The nanobody in this run covered a stretch of a cyanobacterial phosphopantetheine-protein transferase where helices, strands and loops meet. Aromatic and aliphatic side chains shared this surface with several acidic ones. All structures and binding outcomes described here came from computation, not experiment.

Target sequence: MSLDTKLASDEIKGLGIDLAYIPWMTKLVEGYDRETLKLLFTAKEIDCCQSSSYPHRDFTVCFATKEAVAKAFGTGITEDIEWNQIEAHLTQDKLTICLHGRANVLAKRATIYLWKARWWHWDEHVLVHALAI

Starting nanobody: QVQLQESGGGLVQAGGSLRLSCAASGRTFSILLMGWFRQAPGKEREFVAAILWSSGSANYADSVKGRFTISRDNAKNTVYLQMNSLKPEDTAVYYCAALERRPGSQFEDYWGQGTQVTVSS

Folding the sequences together gives this model.
């Protein structure tokens, strides 16, 4: 591996962390219909969370992931990055991130080519850690 | 705190139009989305439309798609509902709602007092 390739693959371009409280997410997802939730979540996220053994926890992981990614950009959610352009995929406790649309374009402009995520759960809280590389 | 003030309700003949407004005041920089709900006598409150405050992306209930348009004016902290091709079944009290987002994924909703829309046949 060349020095340039190694430096690029190891360079951290951003870091975001979000702590989230499951009962507040529970109120949101139970209080709003699917069309409103689609403003915040992709259809895939909604379907995966609703079929999960722990739907409200998984919704909380997905939303906290969007918050963490937005923080890693350093700008938060703006007109250029919509909530549902940051898609979290939680499969057997492994968390991966897929960007869509303008969020993906902006990541490439910032030379972010890889996202790594970790998450933890205890009691009624979720913590998500997102690295932009 | 967010305070919501609706206006624009009234009586209109079927096929007519109305435009509802909802002005938000107070701590409005943390609003995630705003929307409209309606409640007819003897029925549960139902979703009508919602708009993301940051981007203006919107969604609608199937029953109003193509007839109603939600929009926002960030400078005036105001959301609008343009209601066209009104039908008697659109008769309801229309409520403006705002969903506030705070750090730590905390959410709070706020509701207006409602404005009556009556569509005569």
């Amino acid at each position: 591996m060349s020095l340039d390739t190694k430096l690029a693959s190891d360079e951290i371009k951003g870091l975001g962390i979000d702590l989230a409280y499951i009962p507040w997410m529970t109120k949101l997802v139970e209080g709003y219909d699917r069309e409103t939730l689609k403003l915040l979540f992709t259809a895939k996220e909604i379907d995966c969370c609703q079929s999960s053994s722990y739907p409200h926890r998984d919704f909380t992981v997905c939303f906290a992931t969007k918050e963490a990614v937005a923080k890693a950009f350093g700008t938060g959610i703006t007109e250029d990055i919509e909530w549902n352009q940051i898609e979290a995929h939680l499969t057997q406790d492994k968390l991966t991130i897929c960007l869509h649309g303008r969020a993906n374009v902006l990541a490439k402009r910032a030379t972010i080519y890889l996202w790594k995520a970790r998450w933890w759960h205890w009691d009624e809280h979720v913590l998500v850690h997102a690295l932009a590389i | 705190q967010v305070q919501l003030q609706e206006s624009g309700g009234g009586l209109v003949q079927a096929g007519g139009s109305l435009r509802l407004s909802c002005a938000a005041s107070g701590r409005t920089f943390s609003i995630l989305l705003m929307g409209w709900f309606r409640q007819a006598p003897g029925k549960e409150r139902e979703f009508v439309a919602a708009i993301l405050w940051s981007s203006g992306s919107a969604n609608y209930a199937d029953s109003v798609k193509g007839r109603f348009t939600i929009s926002r004016d960030n400078a005036k902290n105001t959301v609008y509902l343009q209601m066209n091709s009104l039908k008697p079944e659109d008769t309801a009290v229309y409520y403006c709602a705002a969903l506030e987002r705070r750090p730590g994924s905390q959410f709070e909703d706020y509701w207006g007092q409602g404005t009556q829309v009556t569509v005569s046949s």

Residues are numbered sequentially along each chain, without an antibody scheme. Substitutions always refer to the nanobody, and each candidate was compared with the parent sequence, the best design up to that point.

## Candidate 1: S105N, Q106I, F107L

In CDR3, S105 hydrogen-bonded to target D18, Q106 lay against W24, and F107 nestled among W24, M25, L28 and F63. Replacing all three was expected to reduce affinity. No reliable pose emerged, though leucine may have filled that hydrophobic patch less well than a ring.

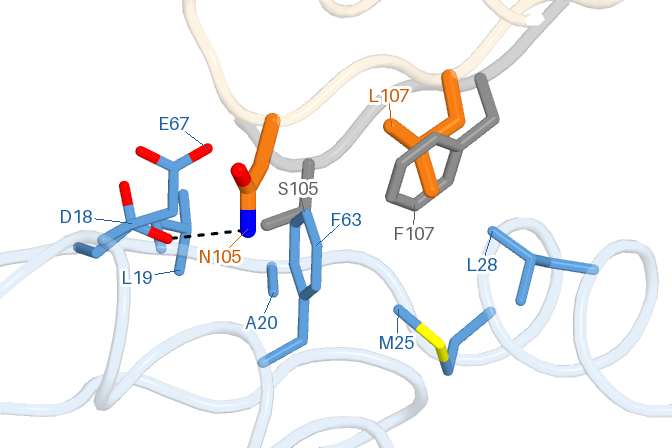
S105N and F107L near target D18, M25, L28 and F63, with old side chains gray, new ones orange and target residues blue. Throughout, dashed lines are the polar contacts of just the one model drawn; a bond that most other predictions lack is treated as absent in the text.

## Candidate 2: G104F, S105G, Q106R

G104 skimmed the target from D18 to Y21, next to the S105 hydrogen bond and the Q106 contact with W24. This candidate was expected to be a weaker binder. Its placement was uncertain; perhaps the loop had little room for phenylalanine.

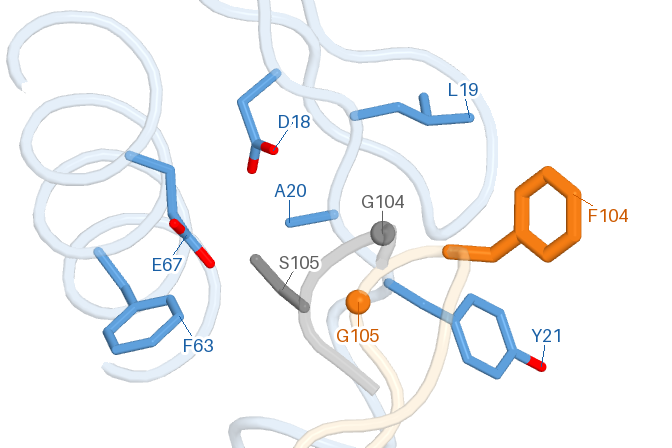
S105G and G104F beside target D18, L19, A20 and Y21.

## Candidate 3: S54H, S105L

S54 in CDR2 brushed target I77, T78 and E79, while S105 touched A20 and F63 as well as D18. The calculation strongly disfavored the pair and gave no dependable pose. Leucine lacks serine's hydrogen-bonding hydroxyl, which was one possible cost.

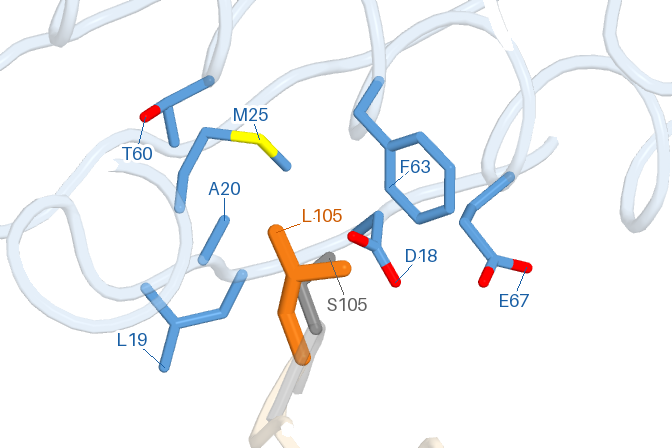
S105L with target D18, A20 and F63.

## Candidate 4: L52M, S57K

Within CDR2, L52 rested on target L39 and W83, and S57 hydrogen-bonded to E82. A weaker binder was expected from these substitutions. Without a trustworthy model of the complex, neither could be singled out.

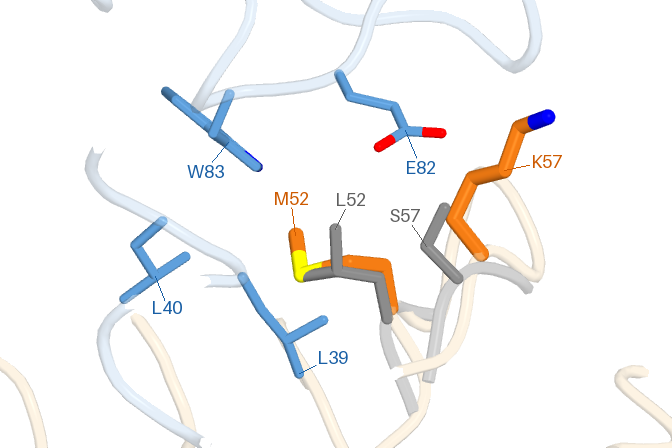
L52M and S57K near target L39, E82 and W83.

## Candidate 5: A58F, N59I

A58 in CDR2 grazed target L39, and N59 lay against E35 and L39, hydrogen-bonding to the E35 backbone. These changes were expected to reduce affinity sharply. The pose was unresolved, but isoleucine's side chain could not have kept that bond.

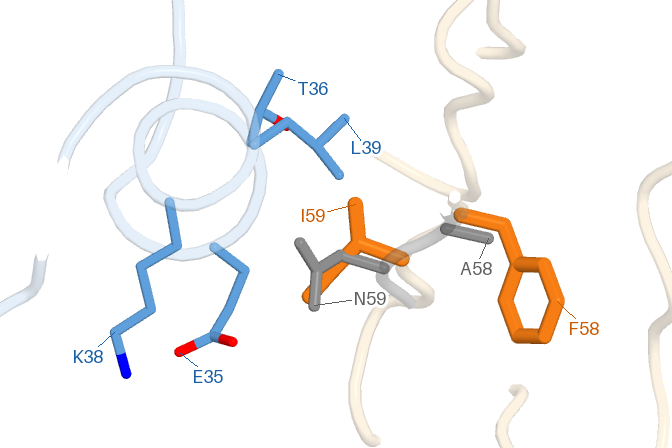
N59I and A58F near target E35, T36 and L39.

## Candidate 6: L32W, S57K

L32 in CDR1 sat against target L40 and W83, and S57 supplied its hydrogen bond to E82. The combination was disfavored by the calculation. No convincing pose was found, and tryptophan may have been too bulky for the site.

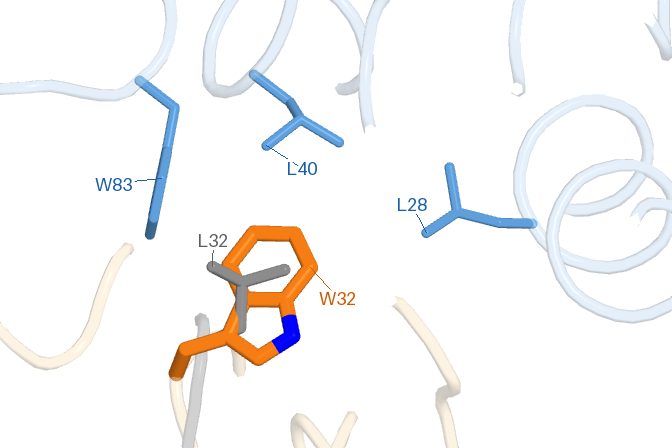
L32W among target L28, L40 and W83.

## Candidate 7: S54N, D109P

Both residues were peripheral, with S54 near target I77 to E79 and D109 of CDR3 just reaching Y32. The candidate was expected to be a stronger binder and became the parent sequence.

The new side chains also made only glancing contact. Nanobody S55 traded packing for a hydrogen bond with E82, while L52 lost its packing on W83, and S105 on A20. These contacts did not clearly explain the gain. Proline may have stiffened CDR3, or removing an aspartate may have suited the acidic surface.

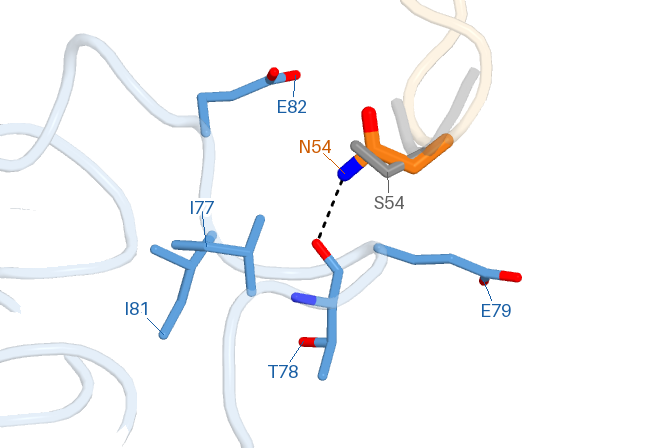
S54N beside target I77, T78 and E79.

## Candidate 8: S57K, R102L, Q106G

S57 hydrogen-bonded to target E82 and Q106 leaned on W24, whereas R102 in CDR3 had no lasting partner. The trio was expected to reduce affinity.

K57 formed a salt bridge with E82, and L52 regained W83, but L102 and G106 only skimmed W24. Nanobody S55 and N59 lost their hydrogen bonds to E82 and E35, respectively. Those losses, or the removal of arginine's charge, may have outweighed the bridge.

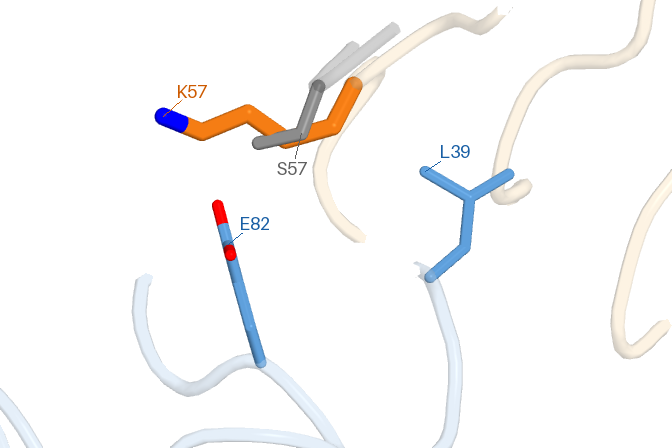
S57K with target L39 and E82.

## Candidate 9: S105G, Q106G

These substitutions removed the side chains touching target D18 and W24. A much weaker binder was expected, and the complex could not be modelled with confidence. Following G104, the new glycines may have left CDR3 too flexible.

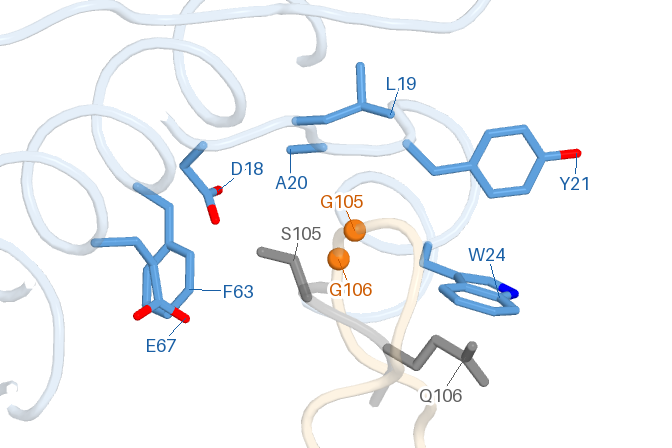
S105G and Q106G near target D18, A20, W24 and F63.

## Candidate 10: N54S, S57K, Q106G

N54, lightly touching target T78 and E79, reverted to serine, while S57 and Q106 again gave up the side chains that met E82 and W24. This set was expected to enhance affinity, and it became the parent sequence, keeping P109.

K57 made the salt bridge with E82, G106 moved near L19, A20 and F63, and S54 stayed peripheral. Nanobody L32, L33 and F37 gained packing on target F63, Y32 and G31, respectively, although F47 and N59 lost contacts with E35, and S55 its bond to E82. Candidate 8 had also carried K57 and G106, so their value apparently depended on positions 54 and 102.

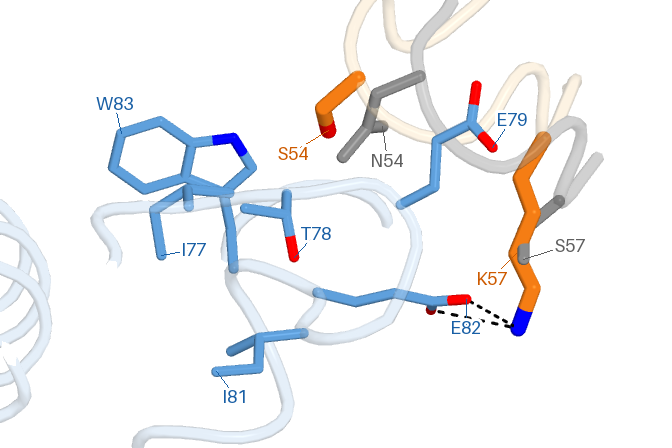
N54S and S57K near target E79, E82 and W83.

## Candidate 11: L99Q, G104R

In CDR3, L99 pressed against target L28, and G104 hovered near D18 to A20. Predicted affinity was essentially unchanged, so the parent sequence stayed.

Q99 still met L28 and R104 found no stable partner, but the pose shifted. Nanobody L32 and E100 engaged W24, and R102 formed a salt bridge with D18. Meanwhile F37 left G31, and S105 lost the backbone hydrogen bonds to L19 and Y21 that it made in the parent. Gains and losses seemed to cancel.

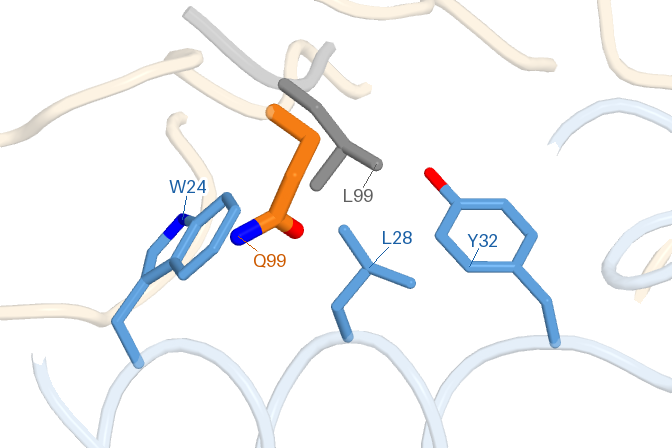
L99Q beside target W24, L28 and Y32.

## Candidate 12: A97M, A98I, E108V

At the base of CDR3, A97 just reached target Y32, A98 made no persistent contact, and E108 lay on W24. The calculation heavily disfavored this candidate. No credible pose was obtained; larger residues at the loop's base may have disturbed its shape.

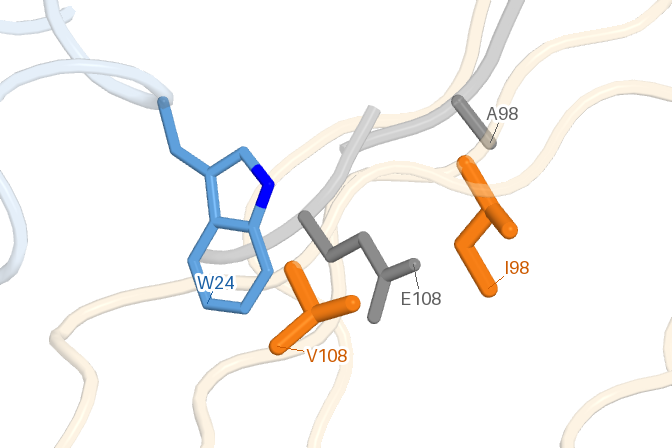
E108V and A98I with target W24.

## Candidate 13: L32F, S105D, E108Y

L32 fitted among target L40, F63 and W83. S105 paired with the backbone of L19 and Y21 and, like E108, touched W24. A large drop in affinity was expected, and the pose was uncertain. Phenylalanine could have crowded its site, or aspartate could have been repelled by nearby D18.

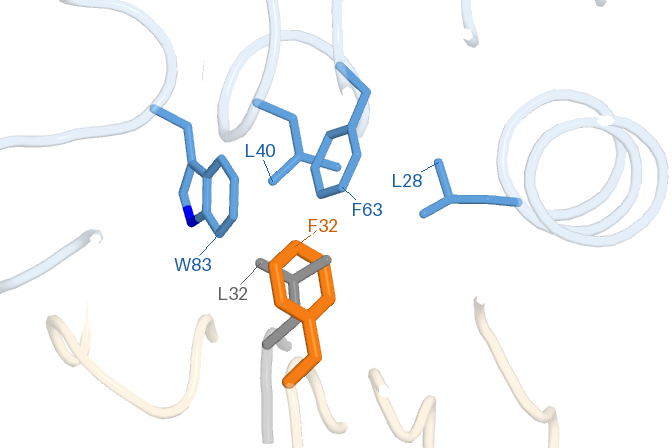
L32F among target L28, L40, F63 and W83.

## Candidate 14: L33I, S54N, K57S

L33 in CDR1 rested on target Y32, S54 grazed E79 and W83, and K57 held the salt bridge to E82. This candidate was expected to be a far weaker binder and had no reliable pose. Serine could not preserve the bridge, but N54 and S57 had worked together in candidate 7, so I33 or the presence of G106 probably mattered too.

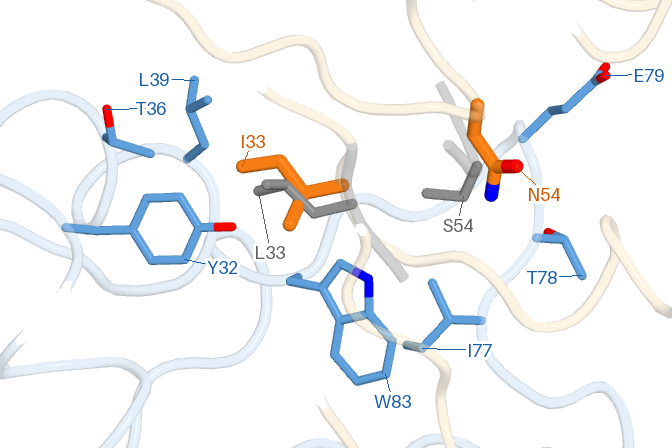
L33I and S54N near target Y32, E79 and W83.

## Candidate 15: L33A, S54G, S105A

All three side chains shrank: L33 on target Y32, S54 near E79 and W83, and S105 beside L19, Y21 and W24. The calculation came down firmly against them. No pose was secure, though reduced packing on Y32 was a plausible contributor.

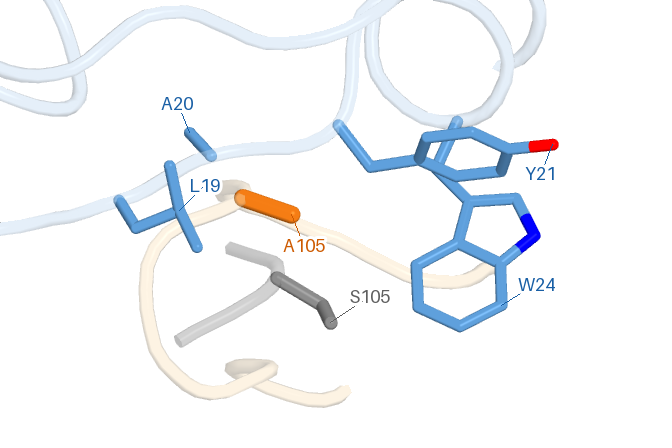
S105A, laid onto the parent's pose, beside target L19, Y21 and W24.

## Candidate 16: L99I, S105A, P109N

L99 contacted target L28, S105 bonded to the L19 and Y21 backbone, and both S105 and P109 touched W24. The substitutions were expected to reduce affinity.

I99 kept L28 and added Y32, but N109 made only light contacts. A105 stayed on W24 without the backbone bonds. Since alanine can also form such bonds, their loss suggested a changed loop shape, perhaps from losing the hydroxyl or the proline.

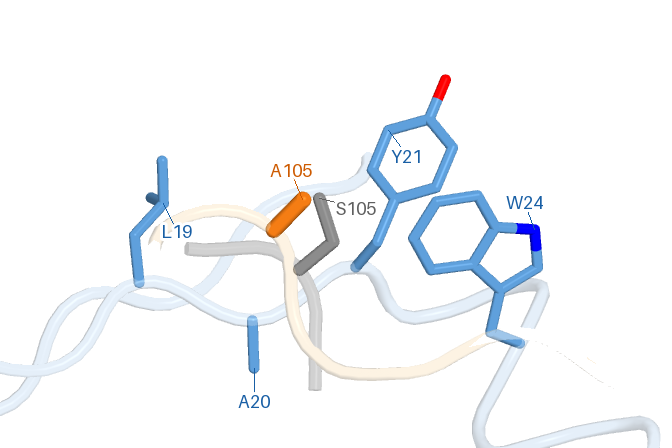
S105A next to target L19, A20, Y21 and W24.

## Candidate 17: A58S, R101L

A58 had no regular target contact, while R101 in CDR3 formed a salt bridge with target E67 and lay against W83. The pair was expected to enhance affinity greatly and became the parent sequence.

L101 kept W83 without the bridge, S58 remained unengaged, and S105 lost its packing on W24. Leucine may have suited this largely hydrophobic spot by avoiding the cost of burying a charge, although an indirect effect of A58S could not be excluded.

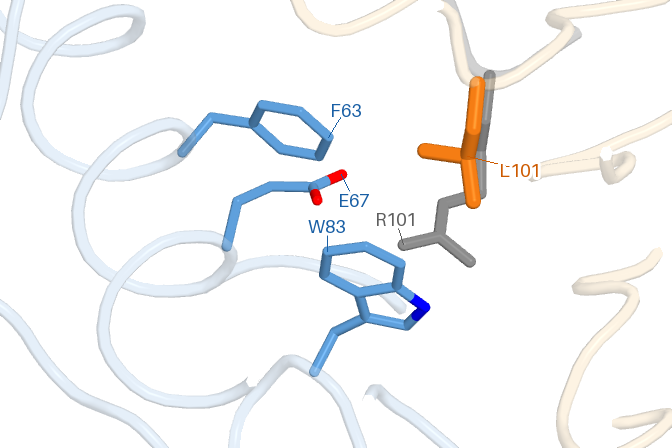
R101L among target F63, E67 and W83.

## Candidate 18: S55G, L99F

S55 in CDR2 no longer had a consistent partner, and L99 still sat on target L28. A far weaker binder was expected, with no dependable pose. Glutamine and isoleucine had both fitted against L28, so the ring may have been too large, or glycine may have loosened CDR2.

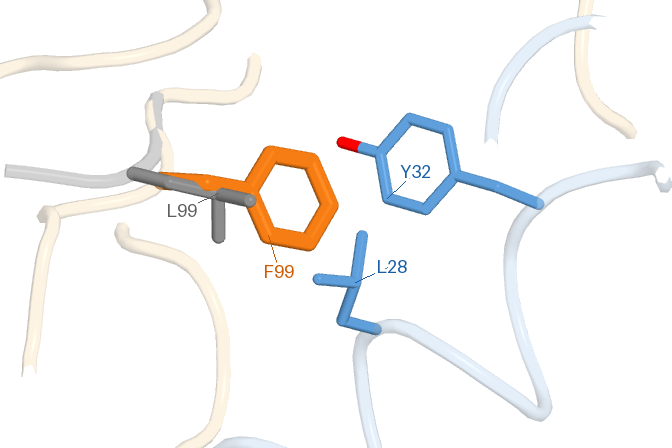
L99F, laid onto the parent's pose, near target L28 and Y32.

## What the predictions favored

Candidate 17 was the best design overall, carrying S57K, A58S, R101L, Q106G and D109P. Its interface was confidently modelled, and it was expected to be a much stronger binder than the start.

Final nanobody: QVQLQESGGGLVQAGGSLRLSCAASGRTFSILLMGWFRQAPGKEREFVAAILWSSGKSNYADSVKGRFTISRDNAKNTVYLQMNSLKPEDTAVYYCAALELRPGSGFEPYWGQGTQVTVSS

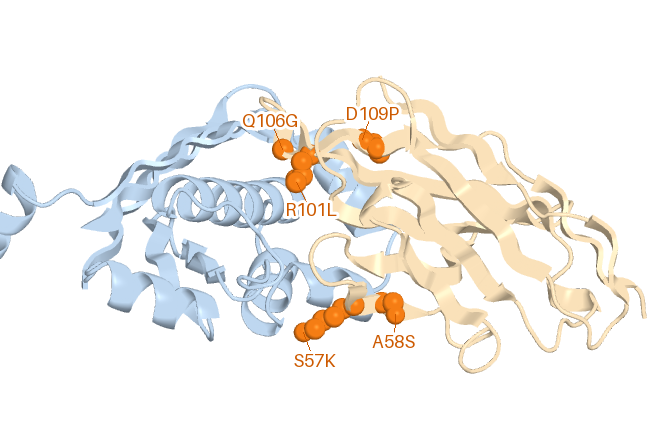
The final complex, with the target pale blue, the nanobody pale orange and side chains that differ from the start as orange spheres.

The predictions favored a mostly hydrophobic interface. Nanobody F107 covered target W24, M25, L28 and F63, with E108 and P109 also on W24. Leucines at 32, 52 and 101 gathered around target W83, L99 met L28, and L33, F37, F47 and A50 surrounded Y32.

The preferred polar contacts were K57 with target E82, N59 with D33 and T36, and backbone bonds from S105 to L19 and Y21 and from G106 to L19. A salt bridge to E67 proved dispensable in the models.

Substitutions always came in groups, so lessons about single positions remain inferences. With that caveat, the calculations favored keeping serine at 105 and leucine at 33, and avoiding aromatic rings at 32 and 99, bulk at the base of CDR3, and an unbroken run of glycines from 104 to 106.